# Design review: a minibinder against a Bacteroidota DinB-like protein

The target is a DinB-like domain-containing protein from Bacteroidota.

Target sequence: MKGYLSIELLSNLKQITNSNIALVSKKCIHLGQNQLSWRSSKENWSIQEVLSHLNSYSDFYHKVFIDKIKNTKHDNAKETFVPSPLGRSAWKSMKLGRLNNIKRKFRAPKAFNPTLNTTIIEEHAVRNFINNQDQLLNILELAEQVNLKKIKIPISISKIVRLRLGDALMFVIYHNERHIQQIRNILNHPNFPKKK

Starting binder, 91 residues: MKEKLKQLYKEAFEELGIEVDDEYLDEMVDLYFLFDDDDEDDDEDAGLDAKAIAPFTFYAEEILFFDFMEDPDKFDELALSFVERYRKIRQ

Co-folded model of the target and the binder:
Amino acid sequence: MKGYLSIELLSNLKQITNSNIALVSKKCIHLGQNQLSWRSSKENWSIQEVLSHLNSYSDFYHKVFIDKIKNTKHDNAKETFVPSPLGRSAWKSMKLGRLNNIKRKFRAPKAFNPTLNTTIIEEHAVRNFINNQDQLLNILELAEQVNLKKIKIPISISKIVRLRLGDALMFVIYHNERHIQQIRNILNHPNFPKKK
Amino acid sequence: MKEKLKQLYKEAFEELGIEVDDEYLDEMVDLYFLFDDDDEDDDEDAGLDAKAIAPFTFYAEEILFFDFMEDPDKFDELALSFVERYRKIRQ
Repeated sequence: MKGYLSIELLSNLKQITNSNIALVSKKCIHLGQNQLSWRSSKENWSIQEVLSHLNSYSDFYHKVFIDKIKNTKHDNAKETFVPSPLGRSAWKSMKLGRLNNIKRKFRAPKAFNPTLNTTIIEEHAVRNFINNQDQLLNILELAEQVNLKKIKIPISISKIVRLRLGDALMFVIYHNERHIQQIRNILNHPNFPKKK
Repeated sequence: MKEKLKQLYKEAFEELGIEVDDEYLDEMVDLYFLFDDDDEDDDEDAGLDAKAIAPFTFYAEEILFFDFMEDPDKFDELALSFVERYRKIRQ
């Protein structure tokens, strides 16, 4: 089956988002800076870097979701949603887990651009993440009232490559889920510092 | 077709100054061939063949998010060039 029942899809996405909030609230909110900035190796992100990366996506996509949903003429929800080929490629890329070693697999020349695989480190990355995910739950609620196929969301790096709203929601939330698993792995690392 | 598409993904990353392991180029080709269904009933793709460019696009976003945000035309110029080259190899 290529399609989804729209309400079931949105419900599953809410469940993933609530699970991500729960993990970060319970495991990360009380960590000290030593723990938040800890890297298992030079090649791997810290919890703070992962959350800052996710917050950067939220800063772009959540504004676009709200704007497009609020201003759409397609405010009659449909029972089913069918992903586009583009959308399936987007969110399948996130679910496959192949980005774990991205820095090793994508290399700049020796005249290396310093922004490659760089993220902006946020002082309040944990609190910002929780706030962003609460906003995402509200966006999912609003999305129940609109046509998930007819609303198009530009991707962050392009104004001409666009995803159906349903696909964009899956893409963003599966991307969150993938990186939350990365955080679980950091927390469970044998060398993860137990002191603040 | 597989070899030509793989080379096209490789060249697209090289234009961004990025060298990519063969393993990931193969993944991009595999993603392209996962879909035998083409939903083209909307003119929302801006003239792009979304199936062909999608695997490249989302790896590029993950790697170069801030670089593209600082220059919003940079990716789109590459994407249009990619589609033109793709259409030639599809013939």

Every structure and every outcome below was computed by modelling the complex and judging its interface; nothing was measured.

## Round 1: Y24->S and F35->S

The first changes were Y24->S in helix 2 of the binder and F35->S in a loop. Predicted binding was essentially unchanged, and the template stayed as it was. Binder Y24 had hydrogen-bonded to the backbone of target R98 and lain against target K105 and F106; S24 only grazed the latter two. Binder F35 had covered target P85, R88 and S89, while S35 kept just a light touch on S89. Two aromatic side chains were given up at little predicted cost, which suggests that neither was carrying much of the interface.

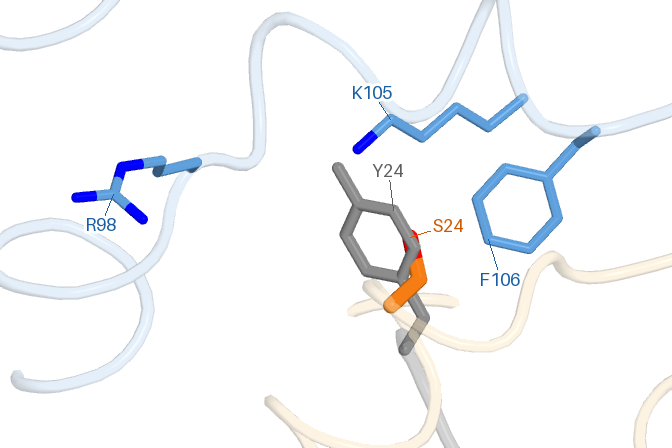
Binder change Y24->S near target R98, K105 and F106, with the old side chain gray, the new one orange and the target's residues blue. In every panel, a dashed line is a polar contact in that particular model; the discussion ignores those that don't recur across predictions.

## Round 2: V20->T and E61->M

V20->T, in strand 1, was paired with E61->M, in helix 3. The pair ranked worse than the template, which was kept. Binder V20 had rested on target F106, and T20 held no steady contact. Binder E61 had hydrogen-bonded to target Y61 and S156, including the S156 backbone. M61 kept company with target I155, I157 and F171 but made none of those hydrogen bonds. Methionine has no charge or oxygen to offer polar neighbors, a likely part of the loss, though the two changes were not separated.

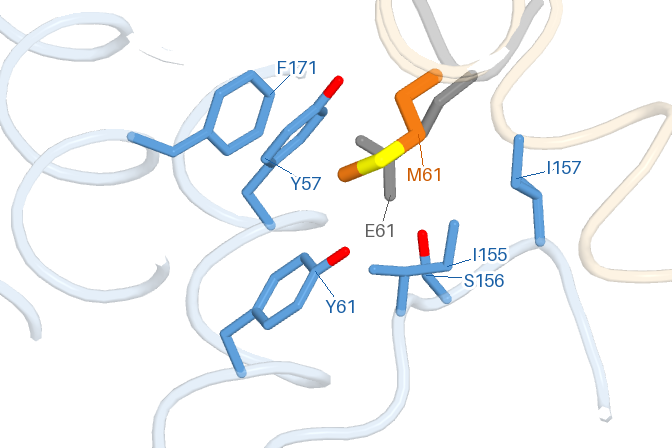
Binder change E61->M beside target Y57, Y61, I155, S156, I157 and F171.

## Round 3: E62->M and F65->Q

Both changes, E62->M and F65->Q, fell in helix 3. Predicted affinity dropped a long way, and the template was retained. In it, binder E62 hydrogen-bonded to target H53, Y57, H175 and H179, while binder F65 sat against target S56, Y57 and S156. With both replaced, the model could not place the binder reliably, so no new contacts can be read. One change removed a charged, polar group from a cluster of histidines and the other put a polar side chain where an aromatic had been; either or both may have been responsible.

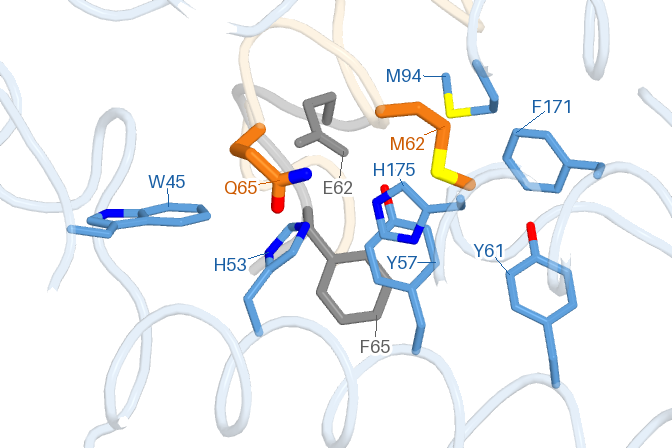
Binder changes E62->M and F65->Q, laid onto the earlier design's pose, with target residues including H53, Y57 and H175.

## Round 4: F75->V

F75->V, in helix 4, was tried alone, and it was a far poorer predicted binder. The template did not change. Binder F75 had lain against target I157 and S158. The variant gave no trustworthy docked arrangement, so what V75 would touch is unknown. Valine is hydrophobic too, but much smaller, so the likely problem is lost size rather than lost greasiness.

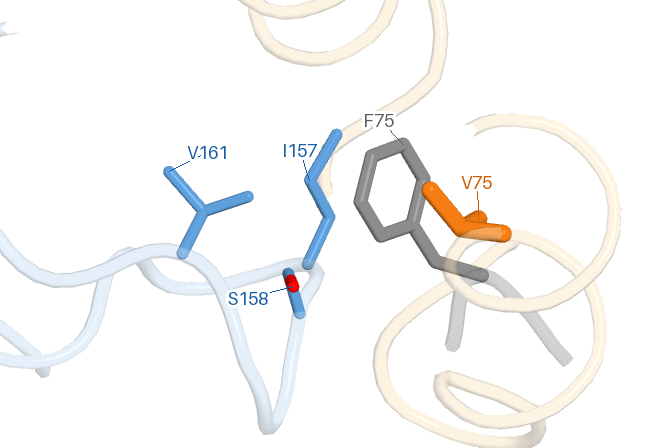
Binder change F75->V near target I157, S158 and V161.

## Round 5: L80->M

Further along helix 4, L80->M left predicted affinity about level, and the template carried on unaltered. Binder L80 had rested on target I160, and M80 only brushed it. Contacts from binder E23 and Y24 to target K105 also disappeared. The swap keeps a flexible, hydrophobic side chain of similar size, which fits the small effect.

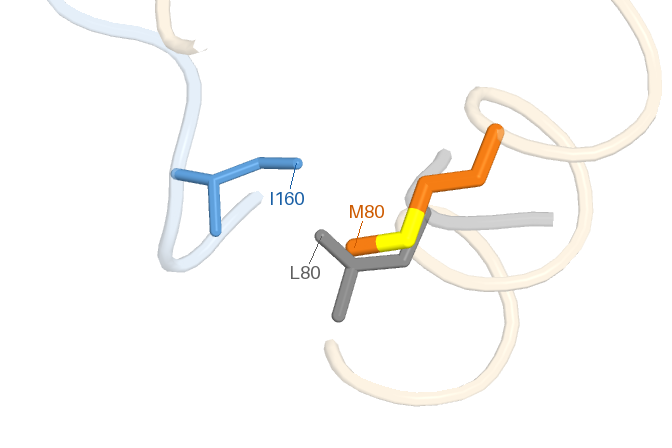
Binder change L80->M beside target I160.

## Round 6: E61->D and E62->R

Two neighbors in helix 3 changed together: E61->D and E62->R. The result ranked far worse, so the template stood. Binder E61 had bonded to target Y61 and S156, and binder E62 to target H53, Y57, H175 and H179. No dependable pose came out of the prediction. E62->R reversed a charge beside histidines, an unpromising exchange, while E61->D kept the charge on a shorter side chain. The pair does not show how the damage was shared.

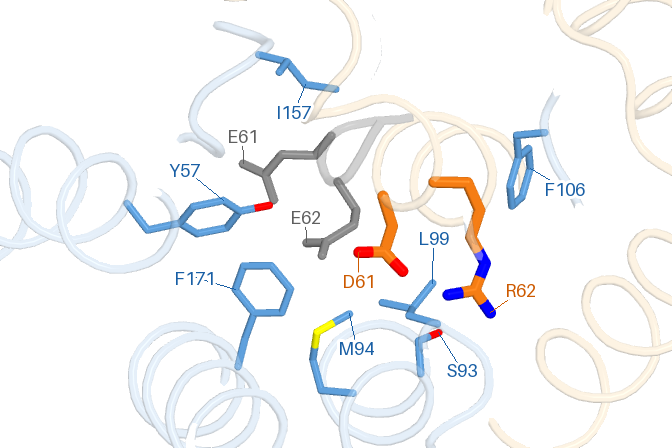
Binder changes E61->D and E62->R, laid onto the earlier design's pose, with target residues including Y57, L99, I157 and F171.

## Round 7: E23->N and F35->I

E23->N, in helix 2, came with F35->I, in the loop after it. Predicted binding was reduced, and the template was kept. Binder E23 had formed a salt bridge with target K105; N23, which has no charge, made no steady contact. I35 skimmed target S89, K92 and S93 instead of covering P85, R88 and S89 as F35 had. Losing the charge pair may have contributed, but the two changes cannot be told apart here.

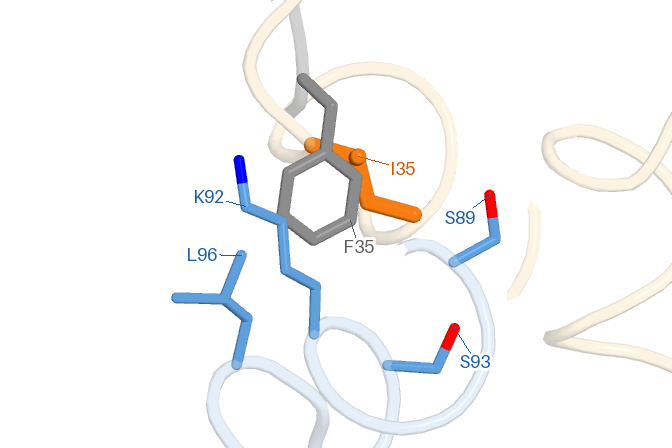
Binder change F35->I near target S89, K92, S93 and L96, with the old binder laid onto the new pose.

## Round 8: E61->D and F66->G

Here E61->D returned, this time with F66->G, also in helix 3. Predicted affinity was lower, and the template remained in place. D61 hydrogen-bonded to target Y57 and touched I157, but the bonds to target Y61 and S156 were gone. Binder F66 had rested on target S56 and I120; G66, with no side chain, held nothing steadily. The whole pose also shifted. An emptied hydrophobic contact is a plausible cause, with the shorter acid at 61 as another.

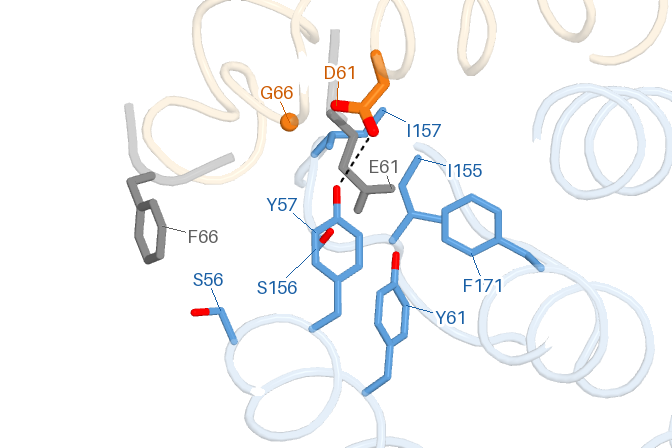
Binder changes E61->D and F66->G among target S56, Y57, Y61, I155, S156, I157 and F171.

## Round 9: D45->P

D45->P, in a binder loop, ranked about even with the template, which was not replaced. D45 had only grazed target I160, whereas P45 rested firmly against it. Nearby binder D43 gained a salt bridge with target K152, while a backbone pairing between binder E19 and target R107 was lost. The gains and the loss may have offset one another.

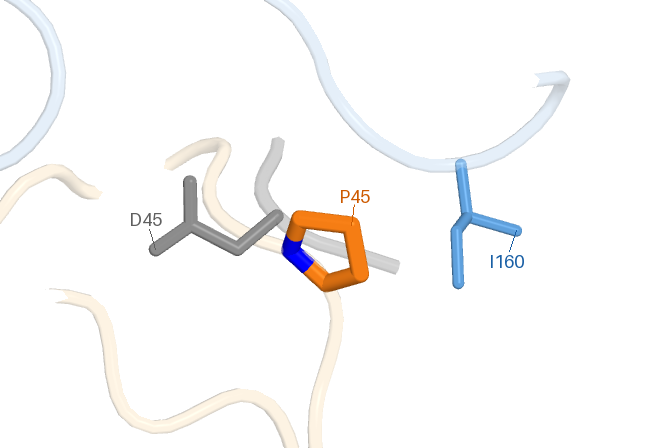
Binder change D45->P beside target I160.

## Round 10: P55->Y and F58->Y

P55->Y and F58->Y sit one turn apart in helix 3. Together they made a much poorer predicted binder, and the template held. Binder P55 had barely met target S89, but F58 was buried among target L86, A90, I155, L163 and F171. The model found no reliable pose for the variant. F58->Y adds a polar hydroxyl to a side chain in largely hydrophobic surroundings, which may be the trouble, although this round alone does not isolate it.

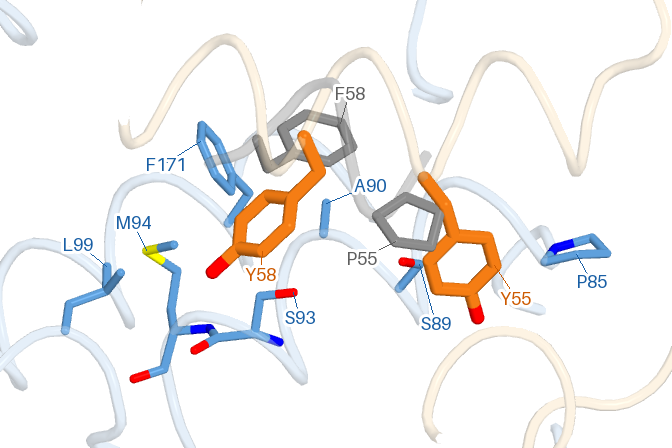
Binder changes P55->Y and F58->Y, laid onto the earlier design's pose, with target residues including P85, S89, A90 and F171.

## Round 11: F58->K

Position 58 was then changed by itself, F58->K, and predicted affinity fell heavily. The template went forward untouched. F58 had occupied the same hydrophobic group of target L86, A90, I155, L163 and F171, and with K58 the binder could not be docked with any confidence. A charged lysine is a poor replacement for an aromatic ring there, the likely reason for the fall.

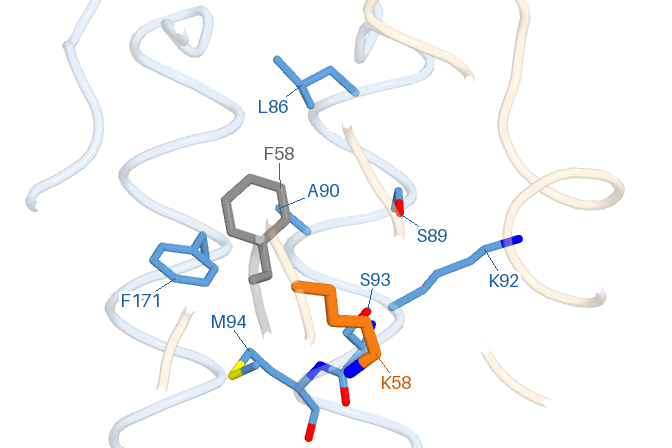
Binder change F58->K, laid onto the earlier design's pose, with target residues including L86, A90 and F171.

## Round 12: E23->Q and P55->Y

E23->Q was combined with P55->Y, and predicted binding was practically unchanged, so the template stayed. Q23 lost the salt bridge to target K105 and held no steady contact. Y55 hydrogen-bonded to target S89 and lay against S89 and S93, where P55 had done little. The new tyrosine contacts may have made up for the lost charge pair. The result also shows that Y55 can be accommodated when F58 is intact.

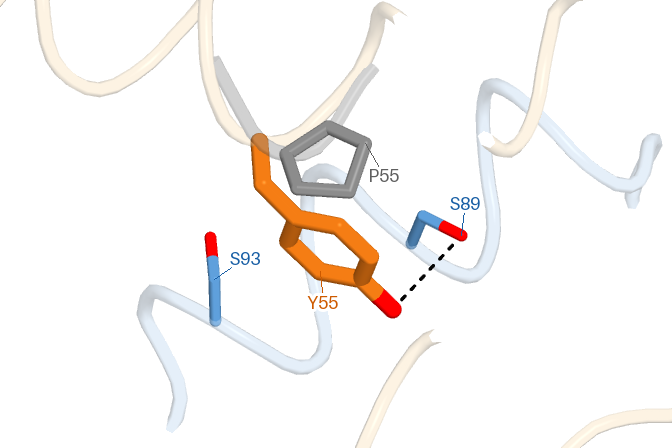
Binder change P55->Y near target S89 and S93.

## Round 13: I18->V and D41->S

I18->V, in strand 1, was made with D41->S, in a loop. The pair ranked better, and the design carrying V18 and S41 became the new template. V18 rested on target P109, where I18 had met target F106. D41 had lightly touched target K149 and R164; S41 held no steady contact. Several contacts from binder E19, E23 and Y24 to target R107 and K105 were also lost, so the contacts do not explain the gain, nor which change brought it.

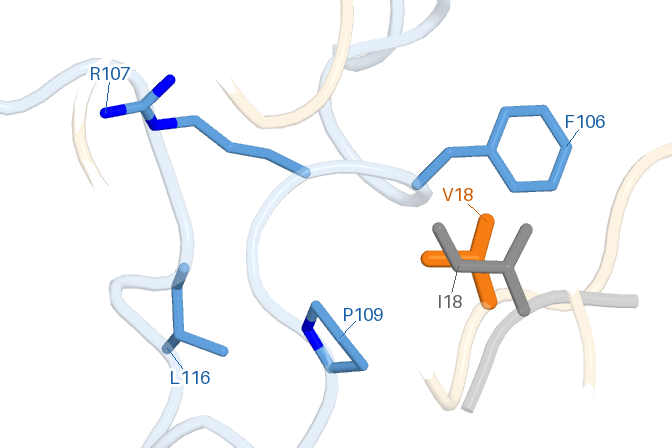
Binder change I18->V near target F106, R107, P109 and L116.

## Round 14: D76->E

On the new template, D76->E in helix 4 lowered predicted affinity, and the change was not kept. Binder D76 had hydrogen-bonded to target S158 and to the backbone of K159 and I160. E76 merely grazed K159. A salt bridge from binder E62 to target R178 appeared but evidently did not compensate. Both side chains are acidic, so the extra length of glutamate is the likely difficulty.

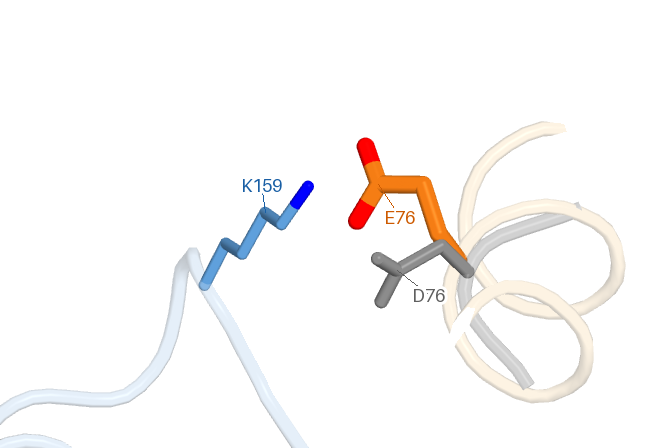
Binder change D76->E beside target K159, with the old binder laid onto the new pose.

## Round 15: I63->G and L64->Q

I63->G and L64->Q, adjacent in helix 3, ranked far worse together, leaving the template as it was. Binder I63 had rested on target F106 and binder L64 on target P109. No believable pose emerged for the variant. One change erased a hydrophobic side chain and the other made one polar, so lost hydrophobic contact is a reasonable inference, with the shares unknown.

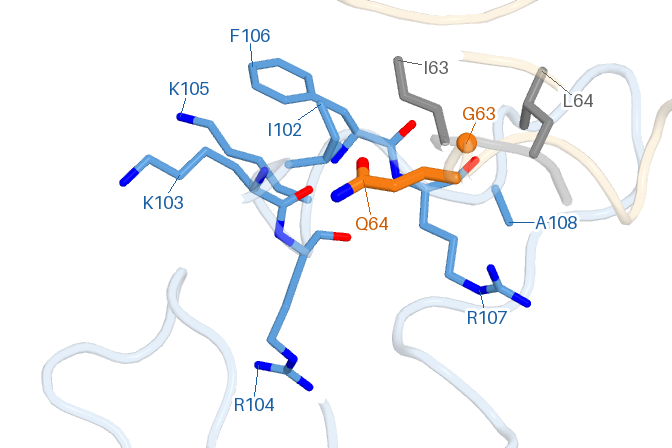
Binder changes I63->G and L64->Q, laid onto the earlier design's pose, with target residues including K103, K105, F106 and R107.

## Round 16: E23->Y

E23->Y, a single change in helix 2, raised predicted affinity by a large margin and became the new template. In the previous one, E23 reached target R98 only through its own backbone; Y23 laid its side chain against R98. The pose shifted too: binder Y24 met target I102, F35 met P85 and D36 met R88, while binder E27 lost its salt bridge with R98. A broad aromatic side chain can cover arginine in a way asparagine or glutamine did not at this position, though the shift probably shares the credit.

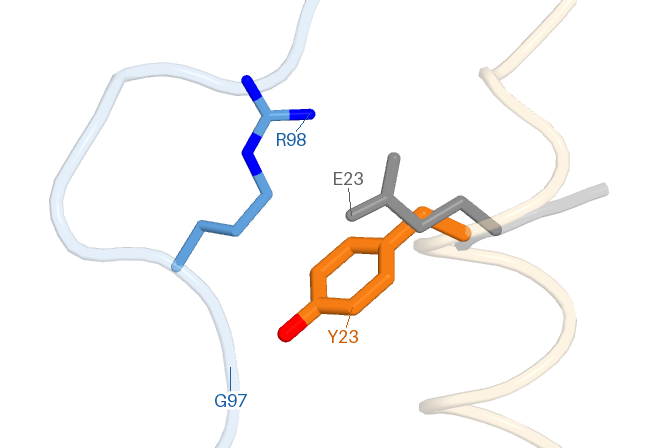
Binder change E23->Y near target G97 and R98.

## The final design

The last template, carrying I18->V, D41->S and E23->Y, was the best overall, with predicted affinity far above the start.

Final binder sequence: MKEKLKQLYKEAFEELGVEVDDYYLDEMVDLYFLFDDDDESDDEDAGLDAKAIAPFTFYAEEILFFDFMEDPDKFDELALSFVERYRKIRQ

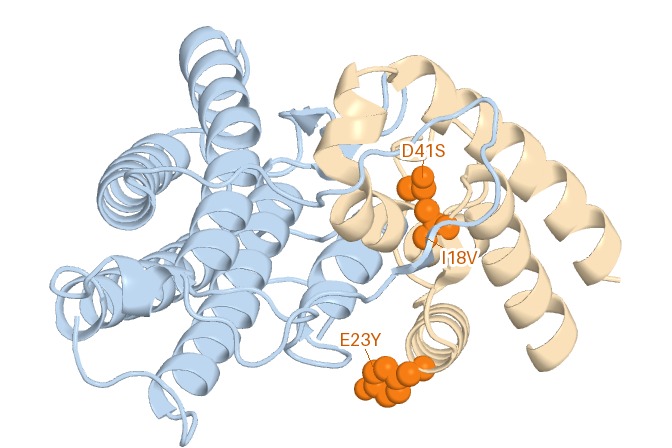
The whole final complex, with the target pale blue, the binder pale orange and the side chains that differ from the start shown as orange spheres.

## What this target wants from a binder

The predictions favor a helix 3 that presents large hydrophobic side chains and well-placed acids. Binder F58 is the clearest case: lysine alone was very costly, and tyrosine fared no better in a pair. Keep phenylalanine there, facing target L86, A90, I155 and F171. Keep F75 in helix 4 as well, since the smaller valine failed by a wide margin. F65, F66, I63 and L64 probably deserve the same care, but each was tested only alongside another change.

Acid length appears to matter. D76 suits target S158 and K159 better than glutamate does. Glutamate looks preferable at 61, near target Y61 and S156, and at 62, near target H53, Y57, H175 and H179, though every test of those two was paired.

At position 23, the predictions favor tyrosine against target R98. Positions 45 and 80 tolerated their substitutions, as did 24 and 35 when both became serine, so these are more open places to explore. Avoid polar or shrunken side chains in the hydrophobic core of the interface, and avoid putting positive charge beside the target's histidines.